Binding a Tc1-like transposase DDE domain with a minibinder

The target is a bacterial Tc1-like transposase DDE domain-containing protein, possibly represented here by a single domain.

Target sequence: MLEEKIPENISLEDVEIWFQDEARVGQRGTVARMWAEKGTRPRIVRQQQFESAYIFGAVCPARDFGVGLILPYSNTESMLIHLKHISASIPKGKHAAIIMDRASWHTTKNIKKFLNITIIHLPAASPELNPTEQIWQHLRRRELSNRCFKDYMEILDVCAIAWNNFIHEKGAIKNLCTRKWACEF

Starting binder, 91 residues: SDDAGVKMELIINVKKDGSSYINVYLLDEDGNVIFGFIFPLDVNDPDKKKQLIDLLKEILALHRKEADKRGDEMMKKAANKLERYIKELEQ

Folding the sequences together gives this model.
């Protein structure tokens, strides 16, 4: 199945598996969690400093390697910046098969501009195949745990500390994010 | 001026292994963040200055689009401040 998505001129032995996702972190973590954005809670009226940051994260478990950006917006343009950053981090001669959850902005043909990247969308209701939720839970148990941030600058700073501590912890990405189903080709 | 009341802070956090990340904040006079973002930079990469400039230009374009969409004058001033900084980097 993954083979069908990879361009025929790319040797499968040169393919790296990557997992990608983004997380929203708000001034009050419990309010800013993804399921809390459904609008099932009373509207909270706050000043401008109750804004969110987005961690765009991608990991290559085979190399124990990760890249991330922390941006104020989550849109197609932000994703393209993230993909350009990923593309630049791929070793020469390698090709990344990037596993991501389905999202509406992923239908743009601009994504095909990266010759060393192939995007592979997971089927709906298959969250267990993408380890990125375990990344977000790992961060929430540590630096992002159940805290109110005093302002937006602190949100940005703590997100950066959390992500960078994770990706620089030797073996963390490999141990948390390796998936046997993705290694079988 | 077209960036009046905006201060820019750029902080480079270098780890012992040479990896780093850069915090960029555009602040109003009260110290509130108008716009901010954080990205990694490999300080050992010989192309690091070009990578920084290229990324800042793309983020500037994204932020300008959002500032125009919202009609937010402080966001527009923050964009102008960032643009001036990029030009200084290019010399």
């Amino acid at each position: 199945m993954l083979e069908e998505k990879i361009p025929e001129n790319i040797s499968l032995e040169d393919v790296e598996i990557w997992f990608q996702d983004e997380a929203r972190v708000g001034q009050r973590g419990t309010v800013a969690r993804m399921w809390a954005e459904k609008g099932t809670r009373p509207r909270i009226v706050r000043q401008q400093q109750f804004e969110s940051a987005y961690i765009f994260g991608a990991v290559c478990p085979a190399r124990d390697f990760g890249v991330g950006l922390i941006l104020p917006y989550s849109n197609t343009e932000s994703m393209l910046i993230h993909l350009k950053h990923i593309s630049a981090s791929i070793p020469k001669g390698k090709h990344a098969a990037i596993i991501m959850d389905r999202a509406s902005w992923h239908t743009t043909k601009n994504i095909k501009k990266f010759l060393n990247i192939t995007i592979i969308h997971l089927p709906a209701a298959s969250p267990e195949l993408n380890p990125t939720e375990q990344i977000w839970q790992h961060l929430r148990r540590r630096e992002l745990s159940n805290r109110c941030f005093k302002d937006y600058m602190e949100i940005l700073d703590v997100c950066a500390i959390a992500w960078n501590n994770f990706i620089h912890e030797k073996g963390a990405i490999k141990n948390l994010c390796t998936r046997k189903w993705a290694c079988e080709f | 001026s077209d960036d009046a009341g905006v201060k820019m802070e750029l902080i480079i956090n270098v780890k012992k292994d040479g990896s780093s990340y850069i915090n960029v904040y555009l602040l109003d006079e009260d110290g509130n963040v108008i716009f901010g973002f954080i990205f990694p930079l490999d300080v050992n990469d010989p192309d690091k200055k070009k990578q920084l400039i290229d990324l800042l230009k793309e983020i500037l374009a994204l932020h300008r689009k959002e500032a125009d969409k919202r009609g937010d004058e402080m966001m527009k001033k923050a964009a102008n401040k960032l643009e001036r900084y990029i030009k200084e980097l290019e010399q």

The site comprises the target's G68–L71 strand, the loop carrying Y73, and helical stretches at E77–H85 and Y152–H168. The binder meets it with a sheet and a helix. All structures and outcomes here are computed predictions, plausible but untested by experiment. Substitutions are always in the binder, and each mutant is made from and compared with the current lead, initially the starting design.

1. P40F replaces a proline in the binder's third strand that rests against target H85. On this prediction, P40F would make binding far stronger, and it becomes the current lead. F40 pairs its backbone with target G68, makes a backbone hydrogen bond to H85, and lies against G68, W163, N164 and I167. The gain probably comes from both a backbone NH, which proline lacks, and a large nonpolar ring.

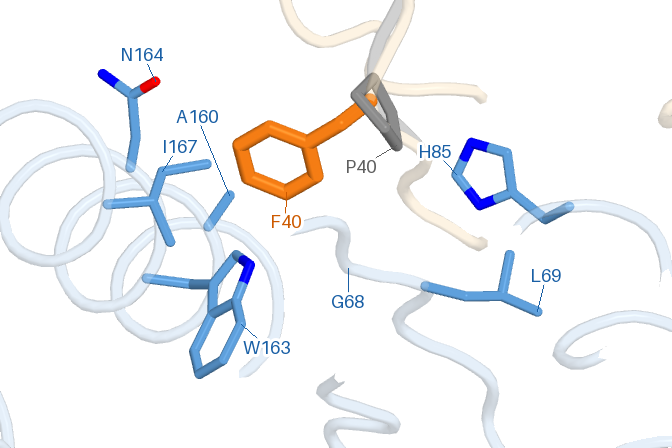
P40F beside target G68, H85, W163, N164 and I167, with the old side chain gray, the new one orange and target residues blue. The close-ups each come from a single predicted structure, whose polar contacts are dashed; the text goes by what most predictions agree on, which may be fewer bonds.

2. D17N + I38V alters a loop residue that grazes target H168 and a strand residue that pairs with the backbone of target I70 and contacts I70, L156 and A160. Predicted affinity comes out ahead, and both substitutions are carried forward. Their contacts are unchanged. Valine may fit more easily, or losing the aspartate's charge may help; the effects cannot be separated.

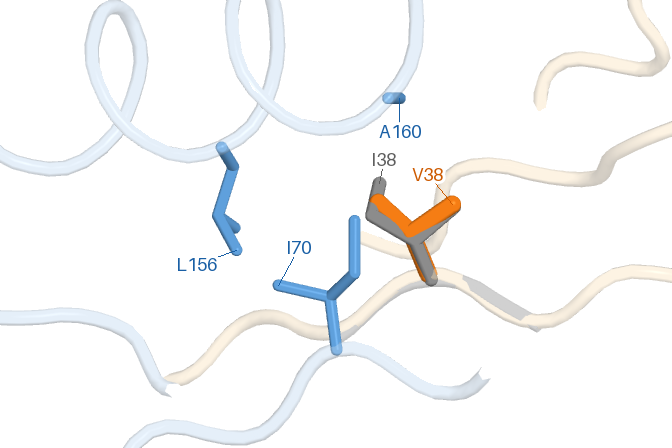
I38V with target I70, L156 and A160.

3. V38F enlarges the side chain lying among target I70, L156 and A160. Modelled affinity is greatly diminished, so valine stays. F38 keeps the backbone pairing but leaves target L156 for W163 and N164, which binder F40 already contacts, and binder N23 loses its hydrogen bond to target D157. The ring seems too large for this position and appears to disturb its neighbors.

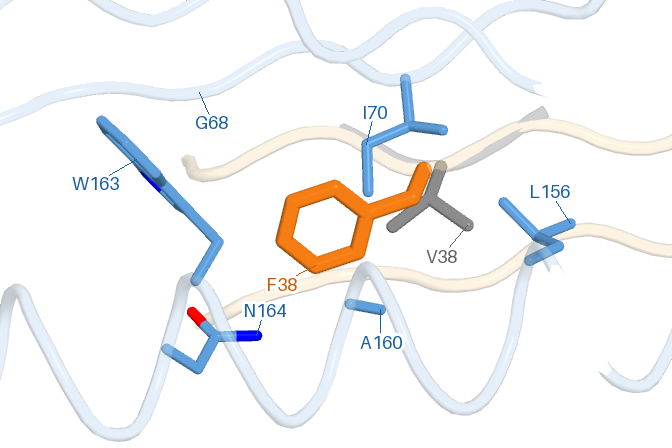
V38F with target I70, L156, A160, W163 and N164.

4. N32L + L55V changes a loop asparagine hydrogen-bonded to target Q47 and a helix leucine that brushes target I81. Binding is predicted to be about the same, and the current lead stands. L32 meets target R46 and Q48, and V55 meets target H85, but binder F40 loses its backbone hydrogen bonds. These gains and losses may cancel.

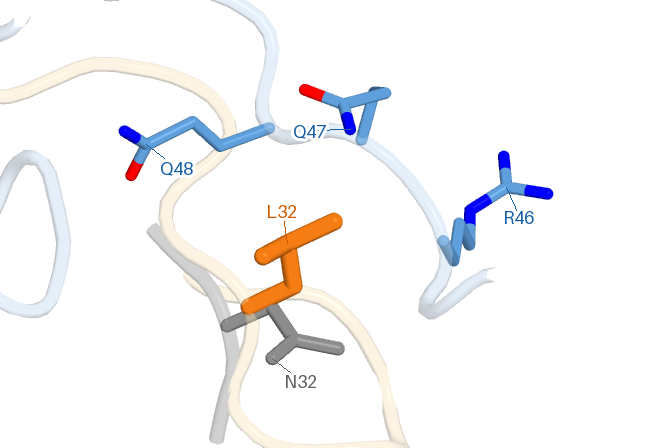
N32L with target R46, Q47 and Q48.

5. F40V + L62P replaces the ring lying against target G68, A160, W163, N164 and I167, and a helix leucine touching target Y73, E77, S78 and I81. Computed affinity comes out far behind, and neither is kept. V40 retains the backbone hydrogen bonds but rests only on target G68, while P62 reaches only target E77. Lost nonpolar contact at either position could be responsible, as could proline's tendency to disrupt a helix.

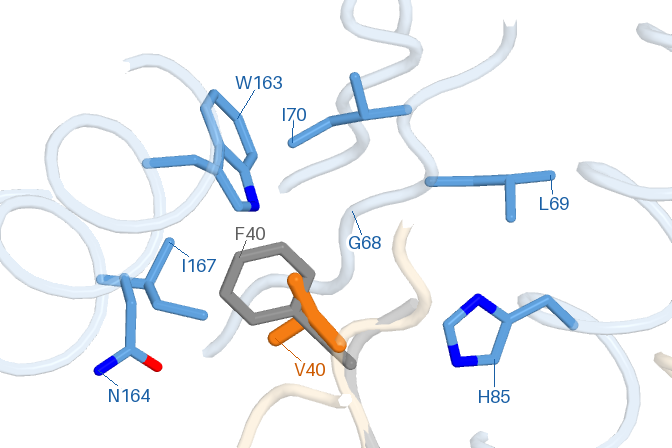
F40V with target G68, H85, W163, N164 and I167.

6. D72Q neutralizes and lengthens a binder loop residue hydrogen-bonded to target Q49. Predicted affinity is retained, leaving the current lead in place. Glutamine bonds to the same partner, which suggests that this contact does not need a negative charge.

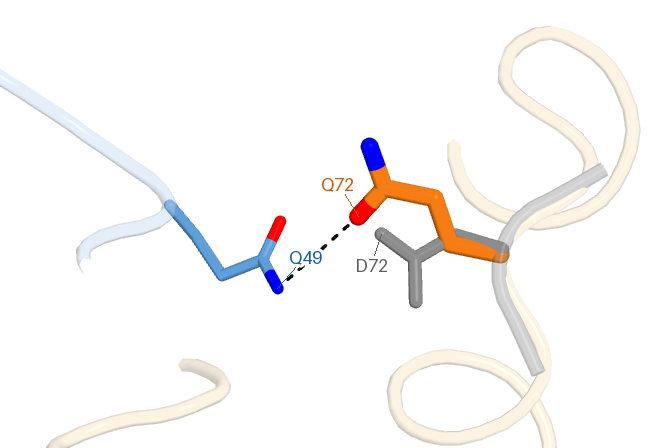
D72Q with target Q49.

7. N13H + I59T changes a first-strand residue with no persistent target contact and a helix isoleucine set against target L71 and I81. In the model, the pair makes little difference to binding and is not adopted. T59 only skims those partners, and binder F35 loses target P72 and Y73. New contacts from binder F39 and L55 to target L69 may compensate.

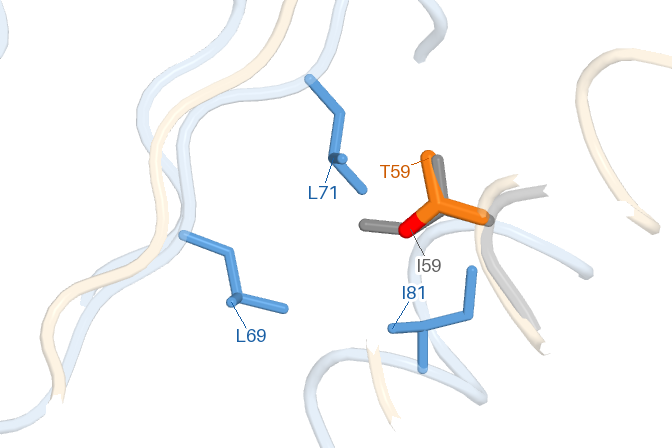
I59T with target L69, L71 and I81.

8. R70S shortens a binder helix arginine in marginal contact with target Q49, F50 and Y73. Expected affinity comes out even with the current lead, which stays. Serine makes no lasting contact with the target, so the arginine's glancing contacts probably contribute little.

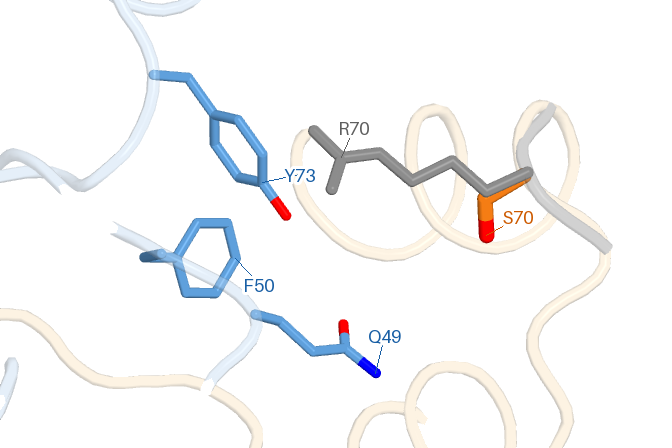
R70S with target Q49, F50 and Y73.

9. F40Y adds a hydroxyl to the ring seated against target G68, A160, W163, N164 and I167. Predicted affinity is diminished, and phenylalanine stays. Y40 keeps most contacts and adds a hydrogen bond to the backbone of target A160. That bond may not repay the cost of taking a hydroxyl out of water, since a helical backbone usually has partners already.

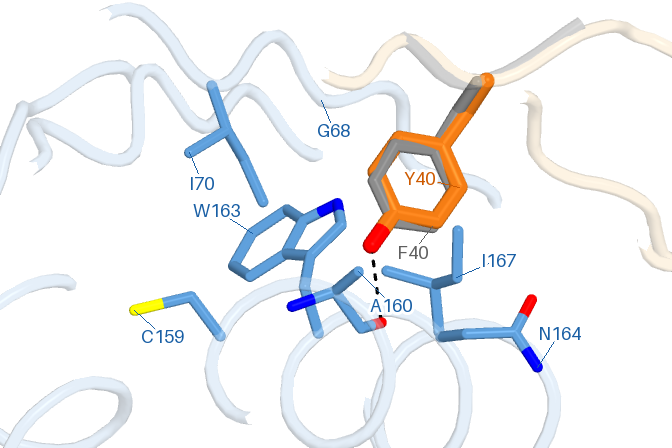
F40Y with target G68, A160, W163, N164 and I167.

10. N17T + I34N alters a loop residue just touching target H168 and a third-strand isoleucine just touching target Q49 and F50. On this prediction, the pair would make binding weaker, and it is set aside. The new residues touch the same partners as lightly, while binder F40 trades target I167 for I70. These contacts do not explain the loss, though asparagine may support the strand less well than isoleucine.

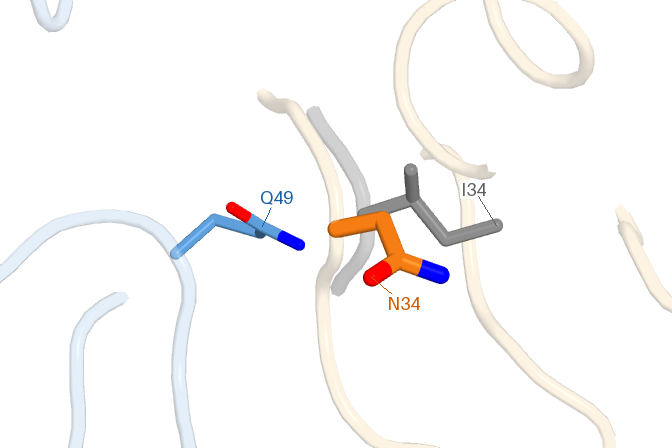
I34N with target Q49.

11. F39L + K48F changes a strand phenylalanine that grazes target G68 and L69 and a helix lysine with no regular target contact. Modelled affinity comes out ahead, and this mutant becomes the current lead. Neither new residue gains a contact. Binder L55 now meets target H85, and binder F40 trades target I167 for I70, but these shifts also occur in mutants that bring no gain. An effect of either substitution on the binder's internal packing is possible.

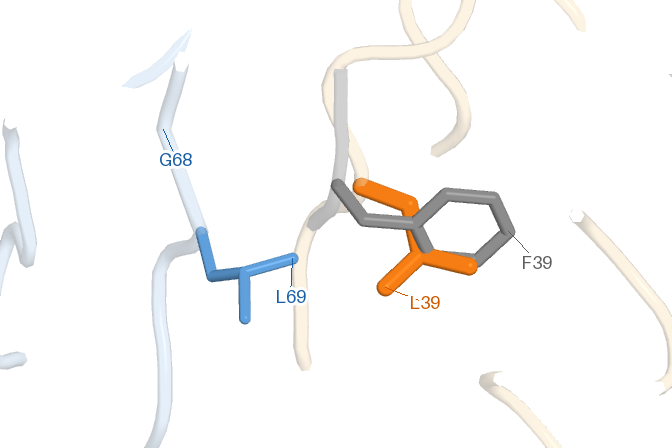
F39L with target G68 and L69.

12. F35L + L62W removes a strand ring lying on target P72 and Y73 and enlarges the helix leucine touching target Y73, E77 and I81. Binding is expected to be little different, so neither is kept. L35 only brushes target P72, whereas W62 covers target P72, Y73 and E77 but gives up I81. The tryptophan may take over the surface that the phenylalanine vacates.

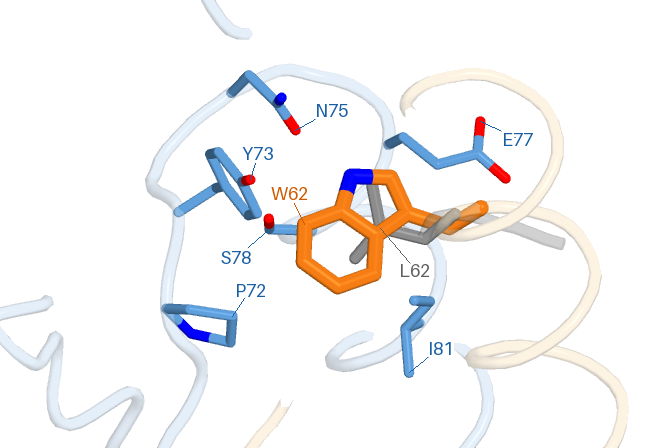
L62W with target P72, Y73, E77 and I81.

13. F40Y + E58K adds a hydroxyl to the ring contacting target G68, I70, A160, W163 and N164, and reverses the charge of a helix glutamate that touches target I81 and forms a salt bridge with K84. Computed affinity comes out even, and the current lead stands. Y40 bonds to the backbone of target A160 but loses its pairing with G68; K58 still touches target I81 and K84, without the salt bridge. The contacts do not explain why this pair is tolerated when F40Y alone sets back the earlier lead.

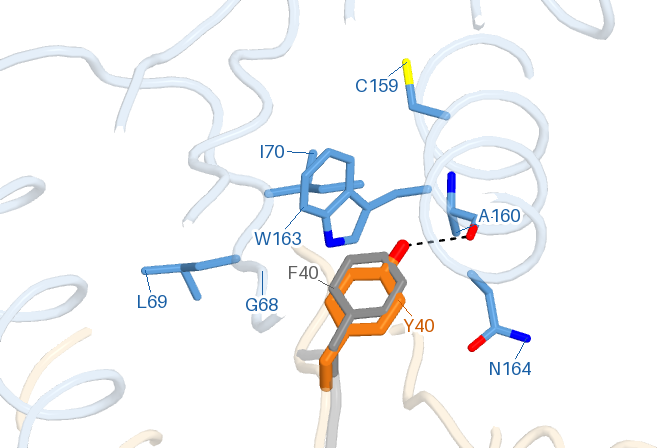
F40Y with target G68, I70, A160, W163 and N164.

14. S19D + E58Q replaces a second-strand serine that hydrogen-bonds to target N164 and touches H168, and the glutamate paired with target K84. Predicted affinity is retained, and the current lead is unchanged. The hydrogen bond and salt bridge disappear, but D19 stays against target H168 and Q58 against target I81 and K84. As in the previous mutant, the salt bridge appears dispensable.

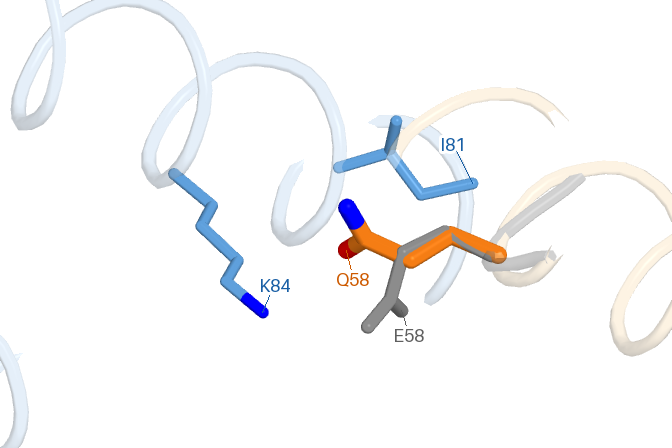
E58Q with target I81 and K84.

15. N23Y replaces a second-strand asparagine hydrogen-bonded to target D157. On this prediction, binding would be about the same, so asparagine stays. Y23 also bonds to target D157 and lies against it and A160, but binder Y25 loses its own bond to D157. The added contact may simply offset that loss.

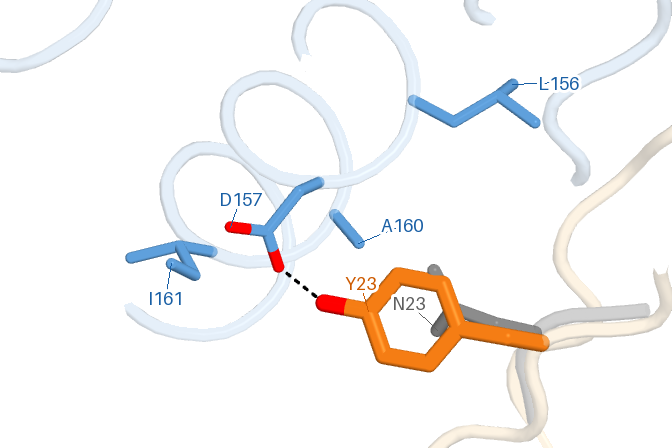
N23Y with target L156, D157, A160 and I161.

The best design overall is mutant 11, which carries D17N + I38V + F39L + P40F + K48F and is predicted to bind far more strongly than the start, with a confidently modelled interface.

Final sequence: SDDAGVKMELIINVKKNGSSYINVYLLDEDGNVIFGFVLFLDVNDPDFKKQLIDLLKEILALHRKEADKRGDEMMKKAANKLERYIKELEQ

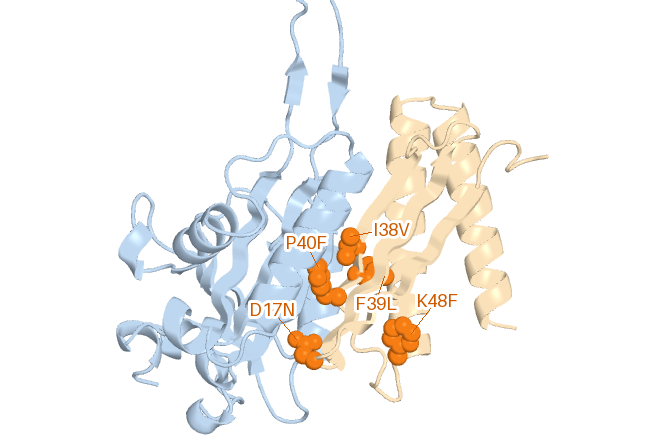
The final complex, with the target pale blue, the binder pale orange and side chains that differ from the start as orange spheres.

The predictions favor a binder whose strand pairs with target I70 and G68 through binder positions 38 and 40. Position 40 does best with phenylalanine, which reaches target W163 and N164, and position 38 suits a compact branched residue such as valine. Alongside, binder Y21, Y25 and V33 cover the target's Y152–N164 stretch, while nonpolar binder F35, L55, I59 and L62 cover target L69, L71, Y73, I81 and H85, with some room for exchange. Binder L39 and F48 are favored as a pair, as are N17 and V38. Polar contacts at binder positions 19, 23, 58 and 72 appear adaptable.

The predictions argue against proline at binder position 40 and a bulky ring at 38, and find no advantage in tyrosine at 40. They also disfavor combining a smaller residue at 40 with proline at 62, and the pair N17T + I34N.